# Antibody edits at the surface of a BMC domain protein

The target is a BMC domain-containing protein from Bacillota, and the sequence shown may be one domain of it. The site spans helical residues, adjoining strands and the loops between them. The binder is an antibody Fv, numbered sequentially along each chain. All structures and binding effects described here are computed, not measured.

Target sequence: MLNCELIHNPSPGSLQILKRKIHDRELAAYLETHRVEAVGLIQGQLAKILVAADIAEKVANVMVTEIAGSCPQHITMIAVFGSTSAVKVAIEAVQKRG

Starting Fv: VH: QVQLQQPGAELVKPGASVKLSCKASGYTFTSYVMHWVKQRPGRGLEWIGRIFTGPSRIKYNEKFKSKATLTVDKPSSTAYMQLSSLTSEDSAVYYCARGWTIPPDSFQYWGQGTTVTVSS VL: QAVVTQESALTTSPGETVTLTCRSSTGAVTEGHEPNWVQEKPDHLFTGLIGGTSNRLPGVPARFSGSLIGNKAALTITGAQTEDEAIYFCALVYNGLYVFGGGTKLTVL

Backbone model:
């Protein structure tokens, strides 16, 4: 089961929380210089999250990265960055595949 | 002022490779996407692929996956496209185009294009 | 493979409103196709006009607007000017990949 959430026009504070949890240094630096229109958050078990990441990158013009967690066992989150329409397309495709 | 400088022409032989350059200035190179587009007379525009120059995320048109290779050199603010195993079908004008800073993506600024001529 | 279709040519007069369209072979054009509009003037001078359906890019005159009309993406020029004579390309996104239309030659007489 995947938990999917959408943030439209994320606040500066919510973006700072997200950036601290992104290990990809070049992506984090990219986000410092860009306004982010939408963020999709997808959380679930690792195997399903890897499938979700692959689906999202293939079906929409988005960037995908893991969001580091502090304590979940086998629970992982990814973030999907893009336009509102691209993130919605990605989330819908992920939800259809499970 | 945003500028994308491309060489005007390249004359190459069939079977060879060529590496096309796109020198960017007037903006923070690593903060934008760079697209590559092919134009042949009567064939319109074909999108080849794009690279997010900061996080180095690349996407190719399936038609061009075995033909084109996109790279960047961040210190020189230069994007490159290498075309391999050239044939007459590769004779065209090739453009780099910078996208928008914020999604959705765009084709905001364009280079003047490099005319590649593949002659036997 | 998706095909993006545009009018081959349109003629208008200065001051008139003209609408260029962009059709998808796969069905209705939606915001998820992220329609883009690009202008080509003589000597291969390309300029982006619209991204993501309706977002006018910086420096683009206000007479250019983008929208979805019916099942198509549309570029509307309200009060066309002689310098708007150009070729206009649209591009649509399919599975994260861009496909350009064949272009519309706009003549302003």
């Amino acid at each position: 089961m995947l938990n999917c959430e959408l943030i439209h026009n994320p606040s500066p504070g919510s973006l700072q929380i997200l950036k601290r949890k992104i290990h990809d240094r070049e992506l984090a630096a990219y986000l410092e210089t860009h306004r982010v229109e939408a963020v999709g958050l997808i959380q679930g078990q690792l195997a399903k999250i890897l499938v979700a990441a692959d689906i999202a990158e293939k079906v929409a013009n988005v960037m995908v990265t893991e969001i580091a967690g502090s304590c979940p066992q086998h629970i992982t989150m990814i973030a999907v960055f893009g336009s509102t329409s691209a993130v919605k397309v990605a989330i819908e495709a992920v939800q259809k595949r499970g | 002022q945003v500028q994308l400088q491309q060489p005007g022409a390249e004359l190459v032989k069939p079977g060879a490779s060529v590496k096309l350059s796109c020198k960017a200035s007037g903006y923070t190179f690593t903060s934008y996407v760079m697209h590559w587009v092919k134009q042949r007379p009567g064939r319109g525009l074909e999108w080849i692929g794009r690279i997010f120059t900061g996080p180095s995320r690349i996407k190719y048109n399936e038609k061009f996956k075995s033909k084109a290779t996109l790279t960047v050199d961040k210190p020189s603010s230069t994007a490159y496209m290498q075309l391999s195993s050239l044939t007459s079908e590769d004779s065209a004008v090739y453009y780099c185009a910078r996208g928008w800073t914020i999604p959705p993506d765009s084709f905001q600024y364009w280079g003047q294009g490099t005319t590649v001529t593949v002659s036997s | 493979q998706a095909v993006v279709t545009q009018e081959s040519a349109l003629t208008t007069s200065p001051g008139e409103t003209v609408t260029l369209t962009c059709r998808s072979s796969t069905g209705a054009v939606t915001e998820g196709h992220e329609p883009n509009w690009v202008q080509e003037k003589p000597d291969h001078l390309f300029t982006g006009l619209i991204g993501g359906t309706s977002n006018r890019l910086p420096g683009v005159p206000a007479r250019f607007s983008g929208s979805l009309i019916g099942n198509k993406a549309a570029l509307t020029i309200t009060g066309a000017q002689t310098e708007d004579e150009a070729i206009y390309f649209c591009a649509l996104v399919y599975n994260g990949l861009y496909v350009f239309g064949g272009g519309t030659k706009l003549t302003v007489l």

Initially, heavy-chain CDR-H2 lies against target E26, L27, Y30 and M63, CDR-H3 meets target R35 and S83, and light-chain CDR-L1 hydrogen bonds to target S83 and S85. Each trial edits, and is compared with, the parent sequence, meaning the best design up to that point.

## Trial 1

Heavy-chain I102F + heavy-chain Q108D + light-chain G96A ranks higher than the starting Fv. In CDR-H3, I102 packs against target R35, whereas F102 reaches a largely hydrophobic patch of target Y30, L31, H34, M63, F81 and G82, a natural setting for an aromatic ring. In CDR-L3, G96 only grazes the target, but A96 rests on target A60 and forms a backbone hydrogen bond with V59. Heavy-chain position 108 has no lasting contact either way. Credit cannot be divided among the edits, and all three enter the parent sequence.

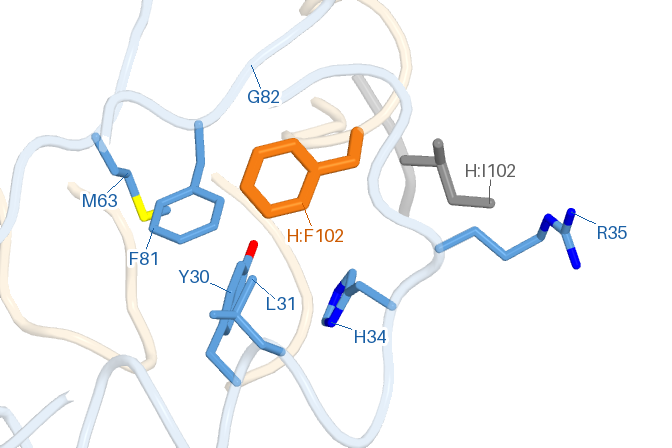
Heavy-chain I102F near target Y30, L31, M63 and F81, with the old side chain gray, the new one orange and target residues blue. These views use one predicted model apiece and draw its polar contacts as dashes; some don't hold up in repeat predictions, and the text doesn't count them.

## Trial 2

With heavy-chain S31P + S56Q + F102S, predicted affinity is lower. S102 gives up the hydrophobic patch, instead hydrogen bonding to the backbone of target R35 and E37. In CDR-H1, P31 keeps a backbone bond to target H34 but loses the one to Y30, and Q56 in CDR-H2 makes no steady contact. Losing the ring is a plausible cause, though it is not isolated.

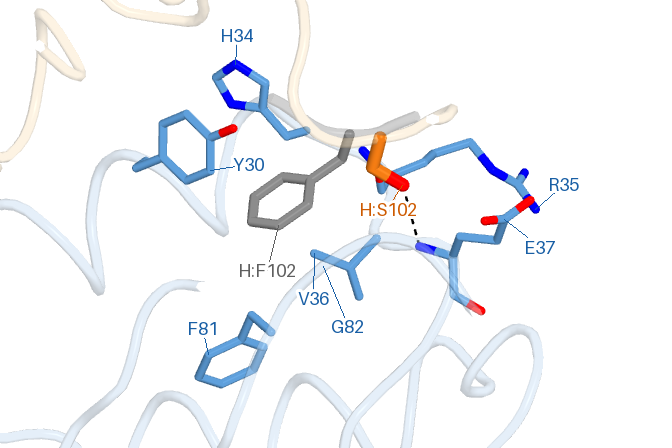
Heavy-chain F102S with target Y30, R35, V36, E37 and F81.

## Trial 3

Heavy-chain P103V improves predicted binding and is carried forward. Proline barely meets target E37, and valine only brushes R35, E37 and S83. The clearer change is next door, where heavy-chain F102 gains a backbone hydrogen bond with target E37. Removing proline's constraint may let CDR-H3 settle against this loop, although heavy-chain R57 loses its bond to target V64.

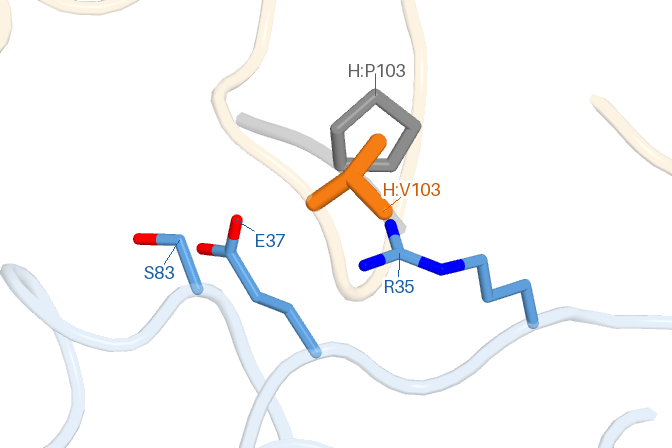
Heavy-chain P103V beside target R35, E37 and S83.

## Trial 4

Heavy-chain F52R + heavy-chain V103T + light-chain E34G scores far below the parent sequence. The variant cannot be placed reliably on the target, so its contacts are unknown. The edits put a charge where F52 packs against target M63, add a hydroxyl at position 103, and remove the light-chain carboxylate that hydrogen bonds to target S83 and S85. Any of these could contribute.

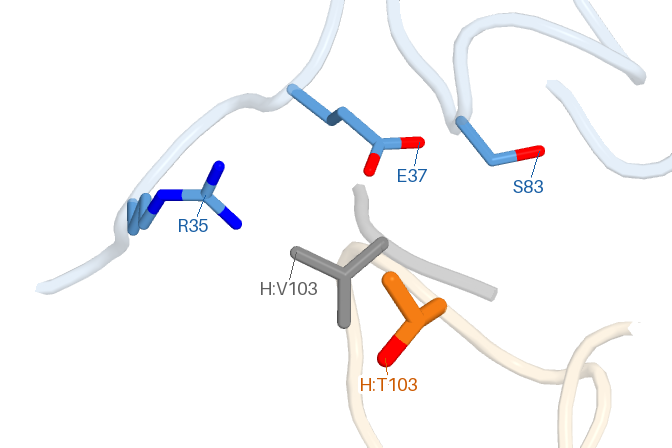
Heavy-chain V103T, laid onto the parent sequence's pose, with target R35, E37 and S83.

## Trial 5

For heavy-chain F52I + heavy-chain F102Y + light-chain Y98F, predicted binding is reduced. Y102 keeps the backbone bond with target E37 but leaves the hydrophobic patch for R35, perhaps because its hydroxyl is poorly accommodated there. I52 retains target M63 and adds Y30, while light-chain position 98 stays marginal to target N61. The displaced ring is the likeliest explanation, but remains an inference.

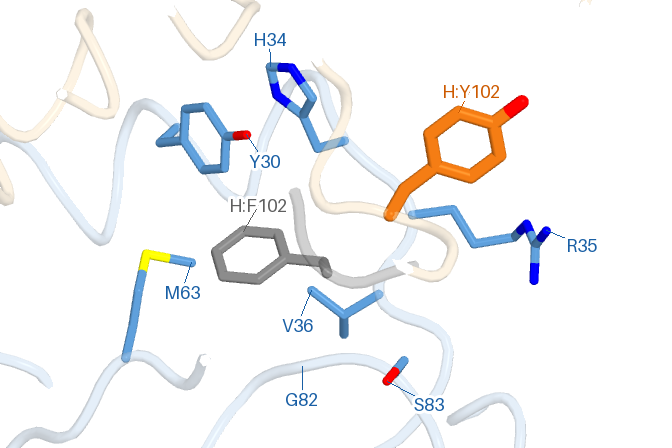
Heavy-chain F102Y with target Y30, R35, V36 and M63.

## Trial 6

Heavy-chain P55F scores above the parent sequence and is retained. In CDR-H2, P55 packs against target E26, Y30 and M63, and F55 keeps these and adds L27. The larger ring probably covers more of the nonpolar surface between helix and strand. Polar contacts also shift: heavy-chain R57 gains a salt bridge with target E57, while heavy-chain R50 loses its hydrogen bond to target N61.

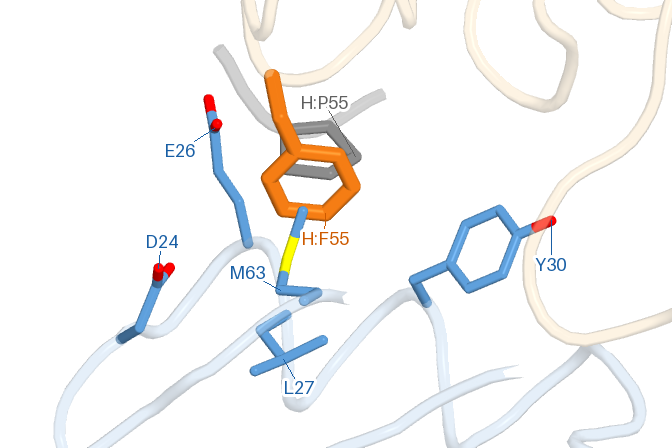
Heavy-chain P55F with target E26, L27, Y30 and M63.

## Trial 7

Heavy-chain S56G + heavy-chain P104N + light-chain P35A ranks much lower. P104 in CDR-H3 packs against target E37 and S83, which N104 barely reaches. The other two positions have no steady target contact, but adding glycine and removing proline could loosen their loops. Light-chain A96 also loses a backbone hydrogen bond to target N61.

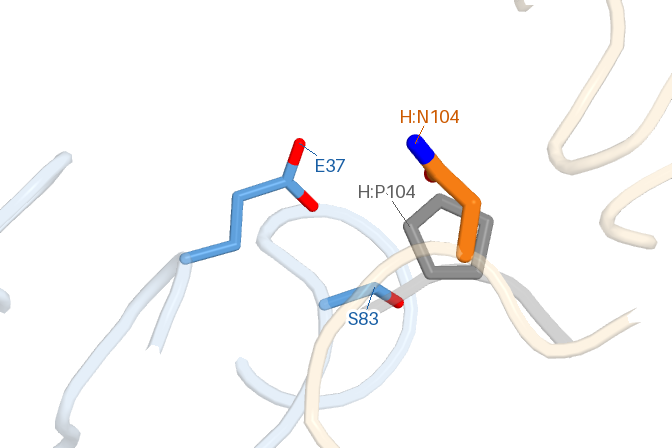
Heavy-chain P104N beside target E37 and S83.

## Trial 8

After heavy-chain F55K + heavy-chain F102W + light-chain G32H, predicted affinity is far lower, and no dependable binding arrangement emerges. Both phenylalanines that cover target L27, Y30 and M63 are replaced, one by a charged side chain and one by a bulkier ring. Histidine also adds volume where G32 skims target S85 and V89. The individual effects cannot be separated here.

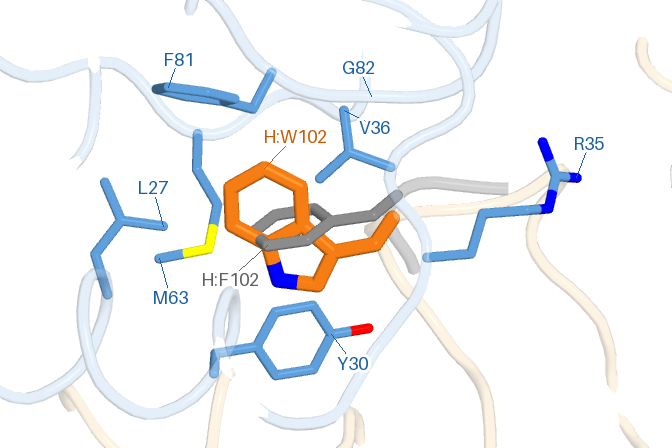
Heavy-chain F102W with target L27, Y30, V36, M63 and F81.

## Trial 9

Heavy-chain P104N alone ranks lower. Packing against target E37 and S83 shrinks to a glancing contact with E37, suggesting that proline's compact, rigid ring fits better than a polar amide. The drop is smaller than in trial 7, so the accompanying edits there probably add to the cost.

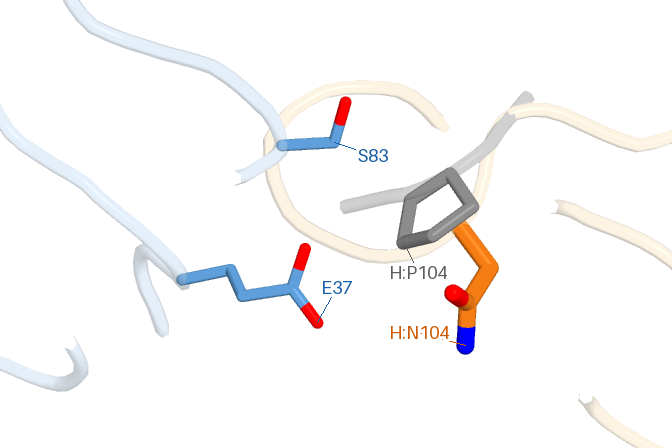
The single edit heavy-chain P104N with target E37 and S83.

## Trial 10

Heavy-chain F52L + light-chain V93I + light-chain Y98K reduces predicted binding. F52 now spans target Y30 and M63, whereas L52 reaches only M63, and heavy-chain F102 loses target L27. In CDR-L3, I93 remains peripheral to target N61, and K98 loses even that slight contact. Thinner hydrophobic packing may be responsible, but no edit is isolated.

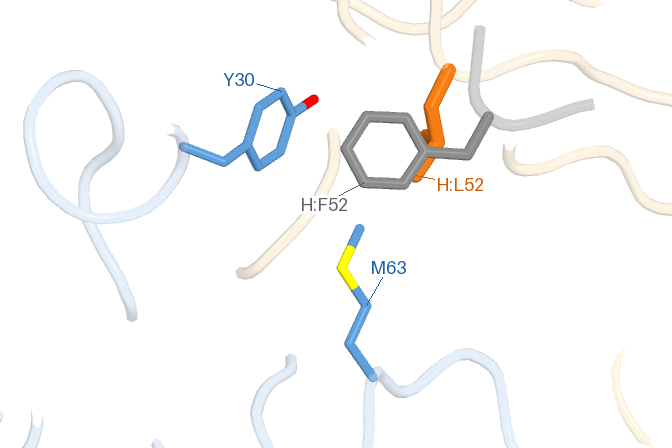
Heavy-chain F52L with target Y30 and M63.

## Trial 11

On its own, heavy-chain F102W scores far below the parent sequence. Tryptophan keeps all of phenylalanine's contacts and adds target G82, so local contacts do not explain the result. The larger ring may strain the fit, consistent with light-chain A96 losing its bond to target N61. This edit could account for much of the loss in trial 8.

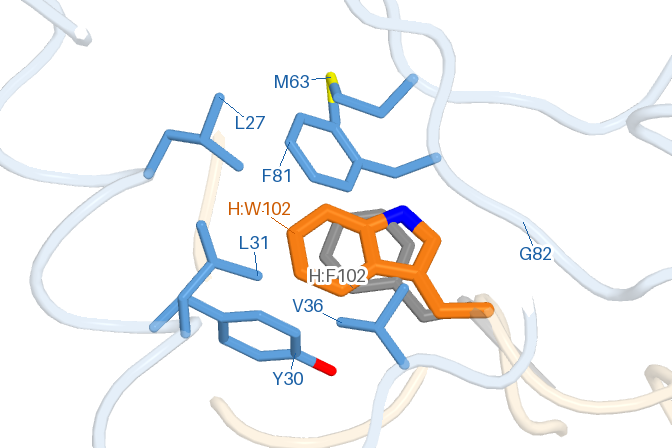
Heavy-chain F102W with target L27, Y30, L31, V36, M63, F81 and G82.

## Trial 12

Light-chain A96L gives much lower predicted affinity. Leucine packs against target V59, A60 and N61, but both of alanine's backbone hydrogen bonds, to V59 and N61, disappear. The extra bulk probably holds CDR-L3 away from the target backbone, and a new bond from light-chain Y98 to N61 does not compensate.

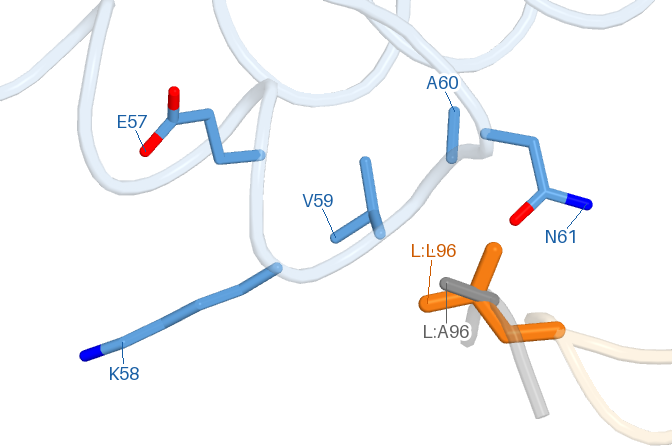
Light-chain A96L with target E57, K58, V59, A60 and N61.

## Trial 13

With heavy-chain V103S, the design ranks lower. Serine brushes only target S83, and heavy-chain F102 loses its backbone bond with target E37. Valine's branched side chain may therefore support the loop shape, something that removing proline does not achieve by itself.

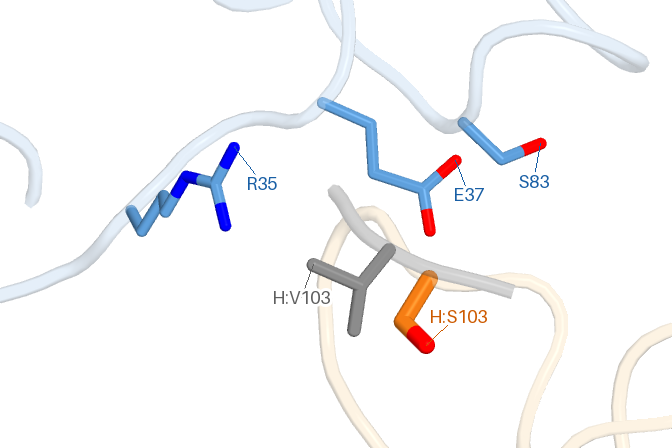
Heavy-chain V103S near target R35, E37 and S83.

## Trial 14

Heavy-chain V103D sharply reduces predicted binding. Aspartate grazes target R35 and S83 without forming a salt bridge, and heavy-chain S31 and F52 both lose contact with target Y30. Repulsion from nearby target E37 could explain why aspartate fares worse than serine.

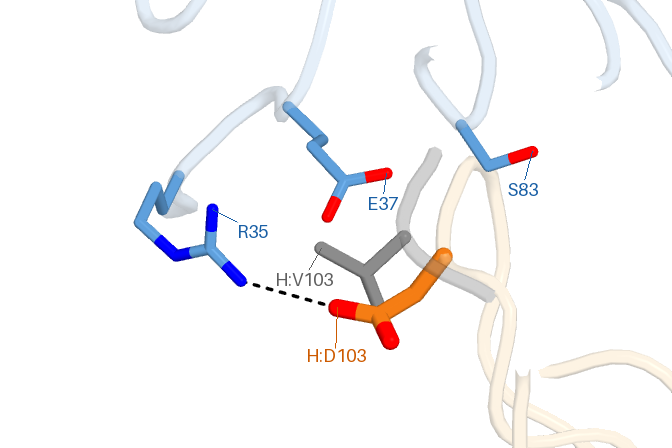
Heavy-chain V103D near target R35, E37 and S83.

## Trial 15

Light-chain E31T leaves predicted binding essentially unchanged and is not adopted. Both side chains barely reach target S85, suggesting that this CDR-L1 position contributes little. A new hydrogen bond from heavy-chain K59 to the backbone of target A60 brings no evident advantage.

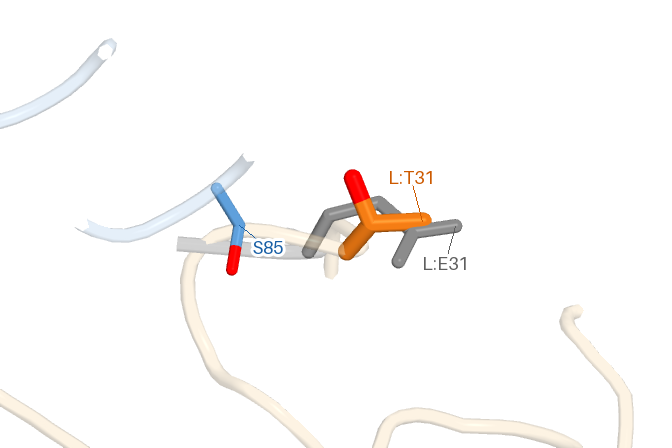
Light-chain E31T beside target S85.

## Final design

The best design comes from trial 6 and carries heavy-chain P55F + I102F + P103V + Q108D with light-chain G96A. It ranks far higher than the starting Fv, and its interface is predicted with confidence.

Final Fv: VH: QVQLQQPGAELVKPGASVKLSCKASGYTFTSYVMHWVKQRPGRGLEWIGRIFTGFSRIKYNEKFKSKATLTVDKPSSTAYMQLSSLTSEDSAVYYCARGWTFVPDSFDYWGQGTTVTVSS VL: QAVVTQESALTTSPGETVTLTCRSSTGAVTEGHEPNWVQEKPDHLFTGLIGGTSNRLPGVPARFSGSLIGNKAALTITGAQTEDEAIYFCALVYNALYVFGGGTKLTVL

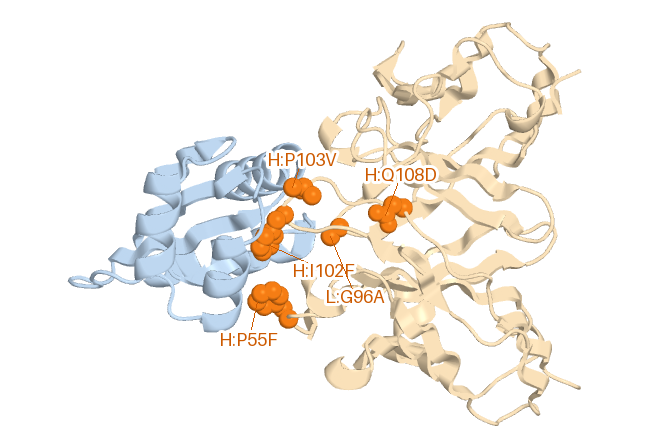
The final complex, with the target pale blue, the binder pale orange and side chains that differ from the start as orange spheres.

## What the target favors

The predictions favor aromatic coverage of the surface around target L27, Y30 and M63, supplied by heavy-chain F52, F55 and F102. The last of these also reaches target L31, V36 and F81. Support is direct for phenylalanine at 55 and for phenylalanine over tryptophan at 102, while position 52 changes only alongside other edits. Beside target E37, the preferred CDR-H3 has valine at 103 and proline at 104.

At target V59 to N61, a small side chain such as light-chain A96 permits backbone hydrogen bonding. Polar contacts complete the modelled interface: heavy-chain S31 with target Y30 and H34, heavy-chain R57 and K59 with target E57, and light-chain E34 with target S83 and S85.

The predictions argue against excess bulk at heavy-chain 102 or light-chain 96, and against polar replacements at heavy-chain 103 or 104, especially a negative charge at 103.